# A helical minibinder for plant cytochrome b-c1 subunit 7

A tyrosine, with its broad ring and polar tip, sits near the end of a helix in cytochrome b-c1 complex subunit 7 from green plants. Around it, the target site mixes hydrophobic side chains with polar and charged ones. All structures and binding effects described here come from computation rather than experiment.

Target sequence: MSSLTKIFMPVLEWMGRQHQAAVTSQLKKYGLRYDDLLDPLYSGEVQEALDRTPQAEVDMRNQRIKRAIDLSCKKQYLSPEMQSQQTPLAFYLSPYLDQVKIENQERAALGTEKPYDRSIP

Starting binder: GHDEQLKADKRIVRNFQIFQGRLPELLIIEGDFDAGERLFDSFIDYAERENSYRAYLYIVFARIEYNGLVEALQ

Co-folded model of the target and the binder:
Amino acid sequence: MSSLTKIFMPVLEWMGRQHQAAVTSQLKKYGLRYDDLLDPLYSGEVQEALDRTPQAEVDMRNQRIKRAIDLSCKKQYLSPEMQSQQTPLAFYLSPYLDQVKIENQERAALGTEKPYDRSIP
Amino acid sequence: GHDEQLKADKRIVRNFQIFQGRLPELLIIEGDFDAGERLFDSFIDYAERENSYRAYLYIVFARIEYNGLVEALQ
């Protein structure tokens, strides 16, 4: 680790923590979760993870996003009571995504292209 | 159709990336914390003209990131 990295890492880590806390607050205002921000357009692995996620969870994700879009267009937030009920840190997609990434890394190490890779649109 | 929607999605992704590159300048150097809302209004107009669900989605994401950065710097 370089000397410059040692000097700047504590500042970057502090800024990261403040930014993460602020993003969590913003997610509550729109009724979103961190994993709702994972976009299958950017990653076939995100799409595969969504395909493995129970349909009820996917439906709720879609409803949260639709509500957030409506709030954003109207320049509104959820009521304070609704905000307090939100669970932005419920990482419902991340376990599936991690497993998909592990499987793809194993296939790449074996030199076999996976026919189910959805990284291309 | 699908090809037209995909092209629209790629355009809004590029515009979002350009917006993100402007955030430090707008917040730190110029001190114009309302600039984000003006850009969001222009993106909403774009999303409406293109009839793009994904453009609306990225506007929400951009609001969260921008407002989160504003809160973190204050």

The binder faces this site, including the target's Tyr30, mainly through its third helix. Each round makes substitutions in the template, the best binder so far, and is judged against it.

## The third helix and its surroundings

Round 1 changes Ile64 to Leu, which is predicted to destabilize the complex greatly. In the third helix, Ile64 rests against the target's Gln26, Leu27 and Tyr30, whereas the variant cannot be placed reliably. Leucine is equally large and similarly hydrophobic, so the position of the branch probably matters.

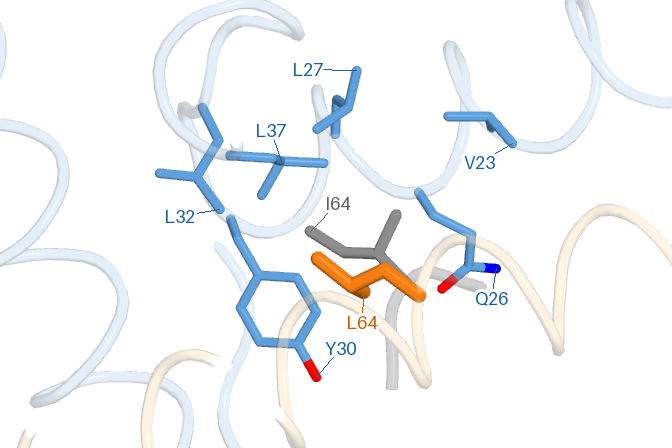
Ile64 to Leu, with the old side chain gray, the new one orange, and target residues including Gln26, Leu27 and Tyr30 blue. In every panel, a dashed line is a polar contact in that particular model; some don't hold up in repeat predictions, and the text doesn't count them.

Round 2 pairs Arg54 to Tyr with Glu71 to Trp, and predicted binding is reduced. Near opposite ends of the third helix, Arg54 forms a salt bridge with target Asp39, and Glu71 with target Lys29. Neutral aromatics cannot preserve these charge pairs, a plausible cost, although the new arrangement is uncertain and neither substitution is tested alone.

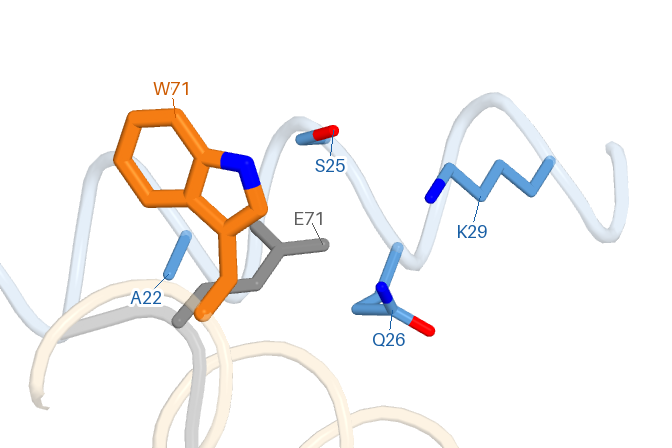
Glu71 to Trp, overlaid on the template's pose beside target Ala22, Gln26 and Lys29.

In round 3, Leu6 to Tyr and Ala72 to Ser sharply reduce predicted binding. Leu6, in the first helix, only grazes target Leu41, while Ala72 lies against target Gln18 and His19. No dependable model of the variant complex emerges, and these modest contacts do not explain so large a loss.

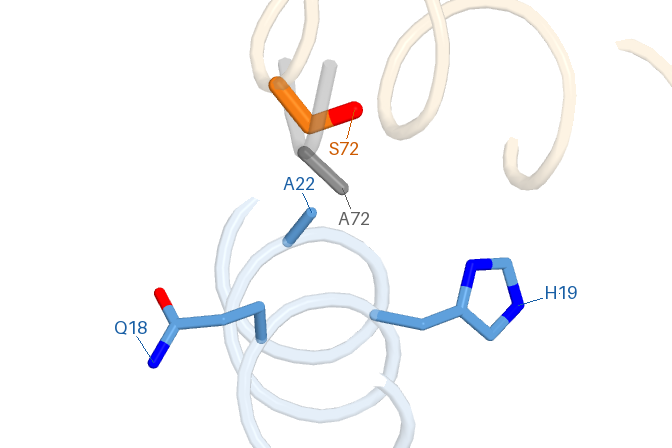
Ala72 to Ser near target Gln18, His19 and Ala22.

Round 4 combines Tyr58 to His with Asn67 to Leu and is predicted to destabilize the complex. Tyr58 hydrogen-bonds to target Asp39 and leans on target Tyr42, while Asn67 hydrogen-bonds to target Gln26. The variant's placement is unresolved, but histidine may be too short to reach, and leucine's side chain cannot hydrogen-bond.

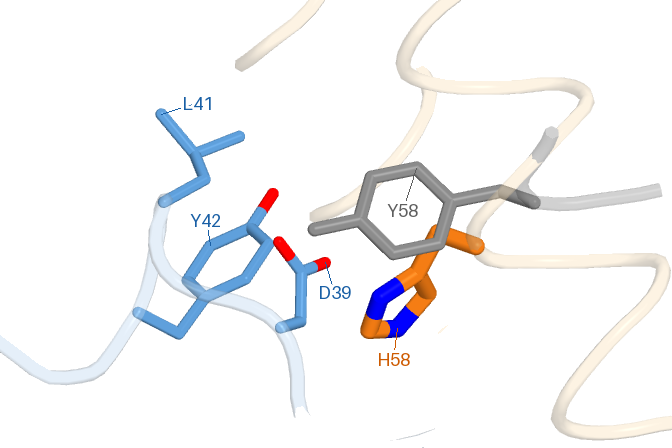
Tyr58 to His beside target Asp39, Leu41 and Tyr42.

Round 5 changes Asn67 to Gly and Gly68 to Ser, and predicted binding is improved. Position 67 gives up its hydrogen bond to target Gln26, but Ser68 settles against target Ala22 and Val23, which glycine only brushed. Binder Glu71 gains a hydrogen bond to target Ser25, while Ala72 loosens from target Gln18. Serine may fill a small gap between helices, though the credit belongs to the pair. Both substitutions enter the template.

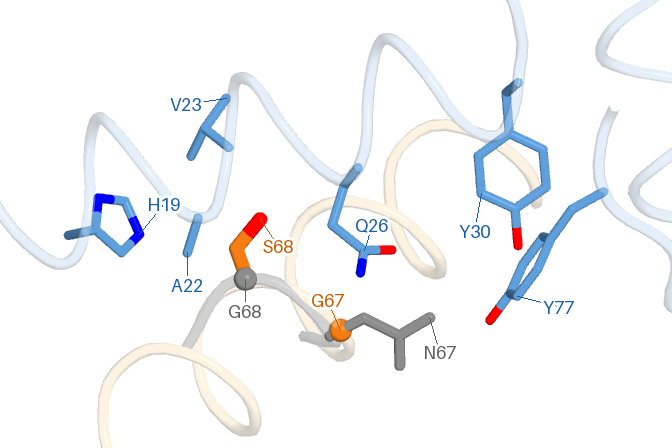
Asn67 to Gly and Gly68 to Ser, facing target Ala22, Val23 and Gln26.

## The helix face opposite target Gln26 and Tyr30

In round 6, Glu37 to Gln with Ile64 to Arg is predicted to destabilize the complex severely. Glu37, in the second helix, forms a salt bridge with target Lys75, and Ile64 now packs against target Gln26 and Tyr30. The variant has no trustworthy pose. Losing the charge pair and forcing a charge into a packed position could both contribute.

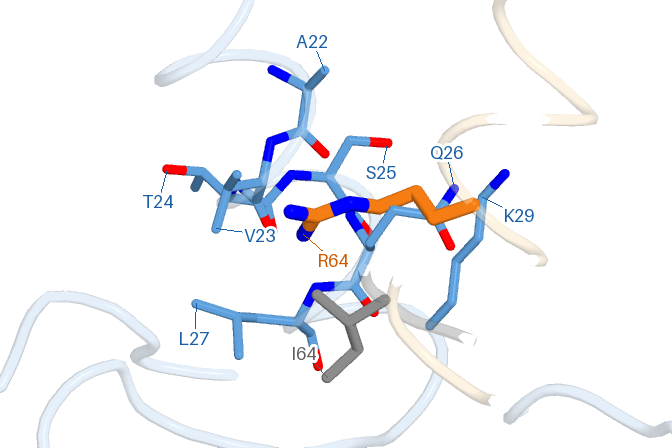
Ile64 to Arg, overlaid on the template's pose near target Val23, Gln26 and Leu27.

Round 7 changes Ile64 to His and Ala72 to His, greatly reducing predicted binding. Ala72 only skims target Gln18, His19 and Ala22, whereas Ile64 fits against target Gln26 and Tyr30. A flat, polar ring probably replaces isoleucine poorly, but the new contacts cannot be established.

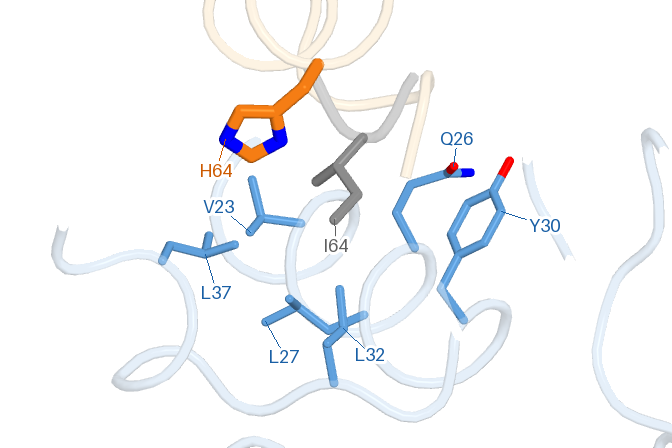
Ile64 to His, overlaid on the template's pose among target Gln26, Leu27 and Tyr30.

With Tyr56 to Phe and Ile64 to Tyr in round 8, predicted binding falls steeply. Phenylalanine keeps the ring that meets target Ile69 and Cys73, while tyrosine adds considerable bulk at position 64. Crowding there is a reasonable guess, since the model settles on no clear arrangement.

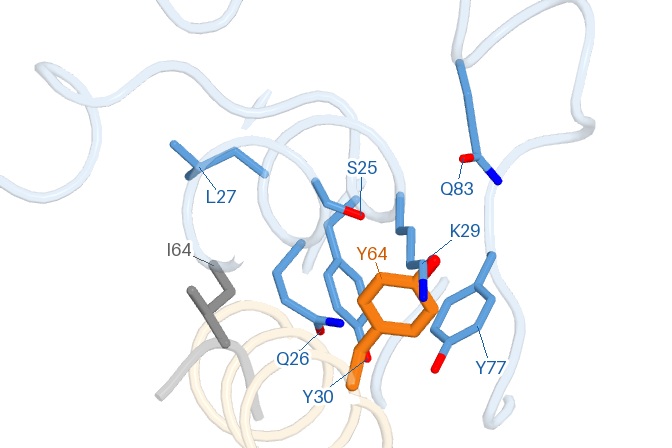
Ile64 to Tyr, overlaid on the template's pose near target Gln26, Tyr30 and Tyr77.

Round 9 brings Tyr58 to Lys and Ile64 to Ser, which are predicted to destabilize the complex strongly. Lysine could in principle pair with target Asp39, Tyr58's hydrogen-bond partner, but no reliable pose supports this. Serine probably leaves the space beside target Gln26 and Tyr30 underfilled. The round 5 template stays.

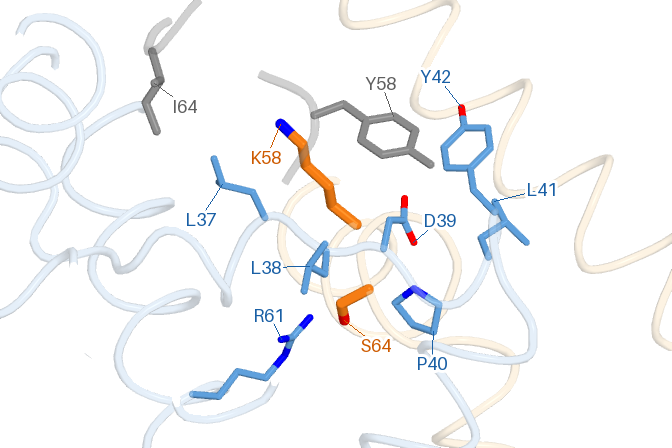
Tyr58 to Lys and Ile64 to Ser, overlaid on the template's pose with target Leu37, Asp39 and Tyr42.

## The target's Leu41–Tyr42 loop and the interface rim

Round 10 changes Val13 to Ile, leaving predicted binding essentially unchanged. From the first helix, valine contacts target Tyr42, and isoleucine reaches target Leu41 as well. The extra hydrophobic contact apparently adds little, and valine stays.

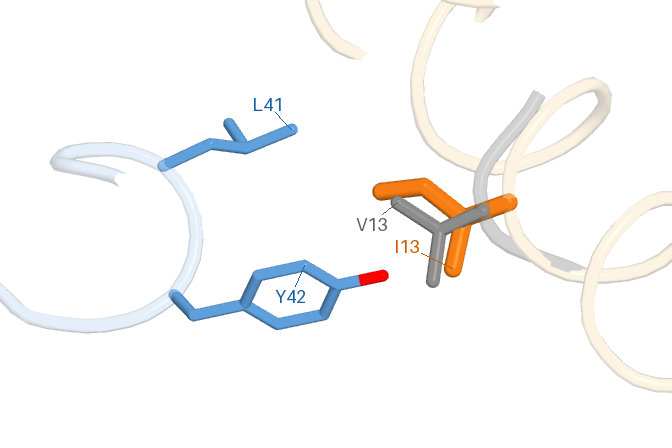
Val13 to Ile beside target Leu41 and Tyr42.

In round 11, Asp9 to Ser makes no appreciable difference to predicted binding. Aspartate lies against target Leu41, while the shorter serine only grazes that residue and its neighbor Tyr42. Neither the charge nor this first-helix contact seems essential, and the template is retained.

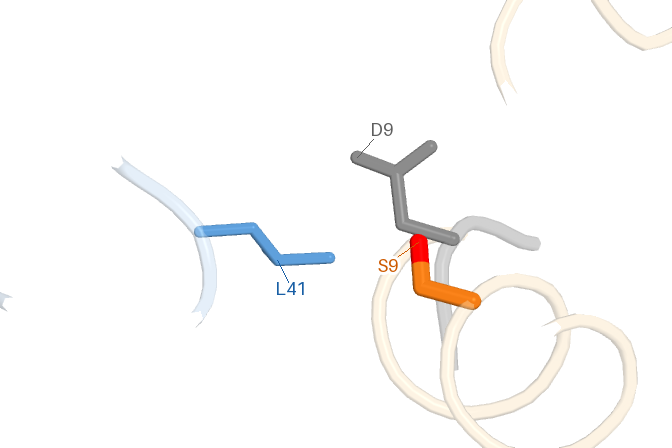
Asp9 to Ser next to target Leu41.

After Tyr53 to Asp in round 12, predicted binding is about the same. Early in the third helix, the tyrosine covers target Ile65 and Ile69, whereas aspartate scarcely reaches the latter. The contacts do not explain why losing this packing costs so little. The template keeps tyrosine.

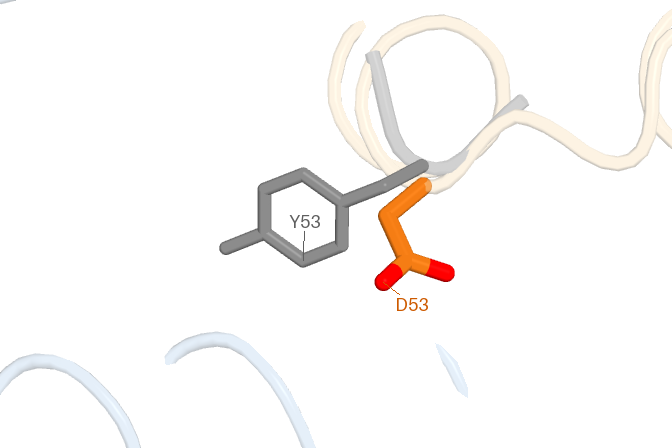
Tyr53 to Asp, with the old binder overlaid on the new pose and no target residue close enough to draw.

Round 13 joins Val13 to Ala with Gln20 to Lys and is predicted to stabilize the complex. Alanine trades valine's packing against target Tyr42 for glancing contact with the loop, and position 20 has no lasting target partner before or after. The contacts offer no explanation, though alanine's preference for helices might steady the first helix. The substitutions are carried forward together, their separate effects unknown.

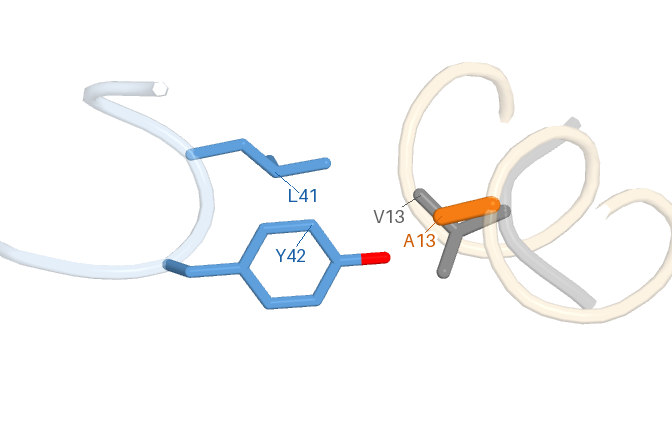
Val13 to Ala beside target Leu41 and Tyr42.

## Along the third helix

Round 14 changes Glu71 to Asp and Leu73 to Gly, with predicted binding roughly unchanged. The shorter aspartate keeps a hydrogen bond to target Gln26 but loses one to target Ser25 and the salt bridge to target Lys29. Glycine drops a faint contact with target Met15. These interactions near the binder's end appear dispensable, and the template stands.

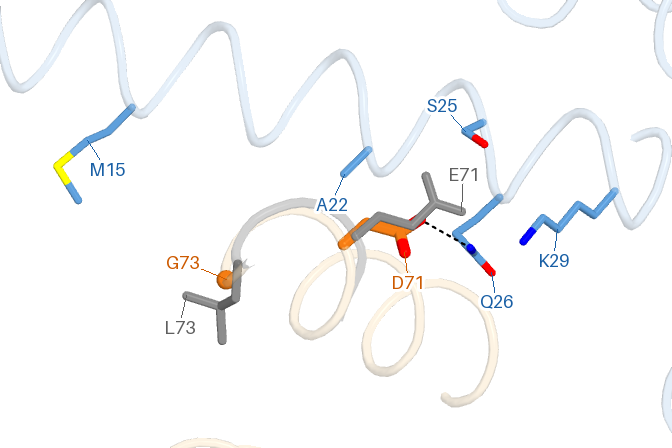
Glu71 to Asp and Leu73 to Gly, with target Met15, Ser25, Gln26 and Lys29.

In round 15, Tyr56 to Lys is predicted to stabilize the complex greatly. Tyrosine contacts target Ile69 and Cys73, while lysine keeps only Ile69, presumably through its hydrocarbon stem. Elsewhere, binder Gln17 gains packing against target Tyr42, binder Asp41 loses its salt bridge to target Lys75, and binder Arg63 loses packing and a backbone hydrogen bond with target Ser72. The binder may sit a little differently, but these contacts do not account for so large a gain. Lys56 joins the template.

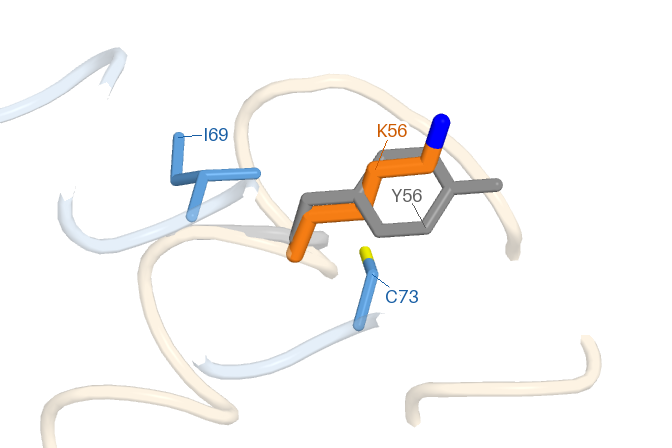
Tyr56 to Lys beside target Ile69 and Cys73.

Round 16 changes Ala72 to Ile, and predicted binding holds steady. Alanine touches target Gln18, and isoleucine extends to target His19 and Ala22 too. This edge seems to have room for a larger hydrophobic group without rewarding it, so alanine remains.

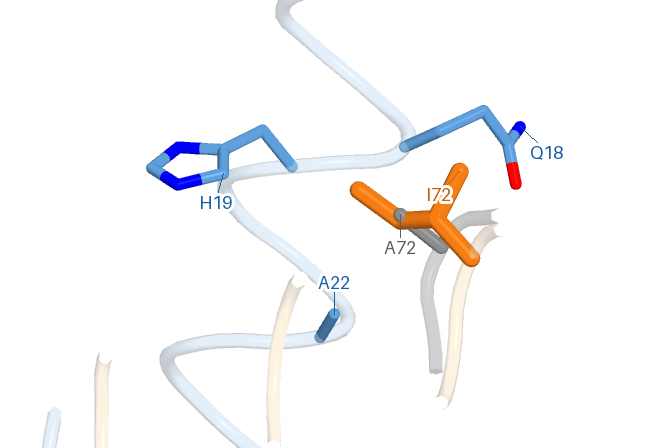
Ala72 to Ile near target Gln18, His19 and Ala22.

In round 17, Leu57 to Met with Ile64 to Gln greatly reduces predicted binding. Leu57 only brushes target Ile65 and Ile69, while Ile64 still rests against target Gln26 and Tyr30. The variant's position is uncertain. Flexible, polar glutamine is the likelier cause, given round 1, but methionine may contribute.

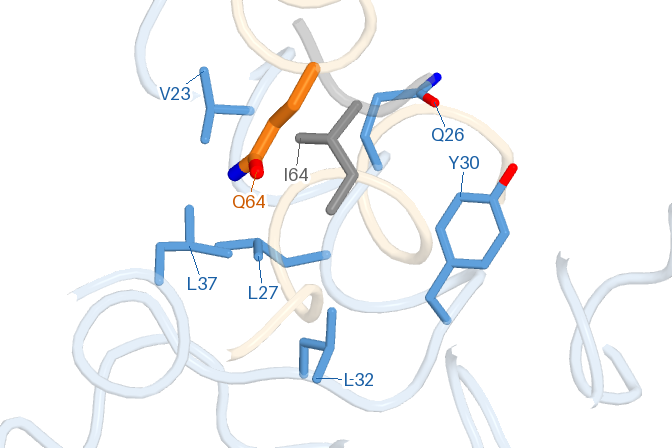
Ile64 to Gln, overlaid on the template's pose among target Gln26, Leu27 and Tyr30.

## The whole interface

The best design is the round 15 template, with predicted binding far better than the start's. It carries Val13 to Ala, Gln20 to Lys, Tyr56 to Lys, Asn67 to Gly and Gly68 to Ser.

Final binder: GHDEQLKADKRIARNFQIFKGRLPELLIIEGDFDAGERLFDSFIDYAERENSYRAKLYIVFARIEYGSLVEALQ

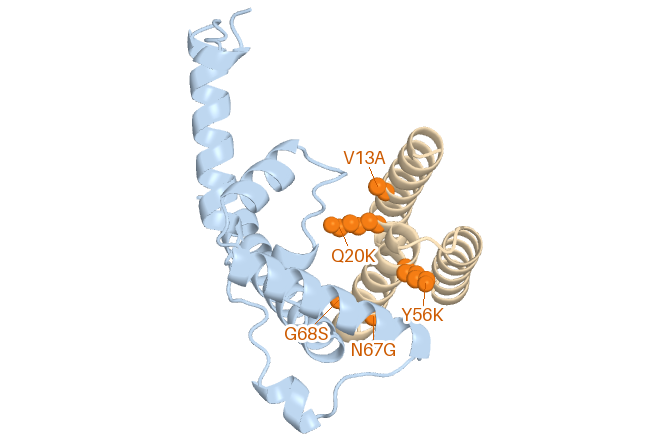
The final complex, with the target pale blue, the binder pale orange, and side chains that differ from the start as orange spheres.

The predictions favor a helix that presents isoleucine at position 64 to target Gln26 and Tyr30. Every variant replacing it fares far worse, although only leucine is tested alone. They also favor keeping Arg54 and Tyr58 as charged and hydrogen-bonding partners for target Asp39, on the evidence of paired substitutions. Binder Val60, Phe61, Arg63 and Leu69 supply further modelled contacts but are never varied.

Opposite target Ile69, lysine is strongly preferred to tyrosine at binder position 56. The small Gly67 and Ser68 are favored together near target Ala22, Val23 and Gln26, as is the first-helix pair Ala13 and Lys20. Extra hydrophobic bulk at binder positions 13 and 72 brings no predicted benefit. The changes to avoid are reshaping position 64, replacing Arg54 and Glu71 together with aromatics, and combining His58 with Leu67 or Tyr6 with Ser72 in the binder.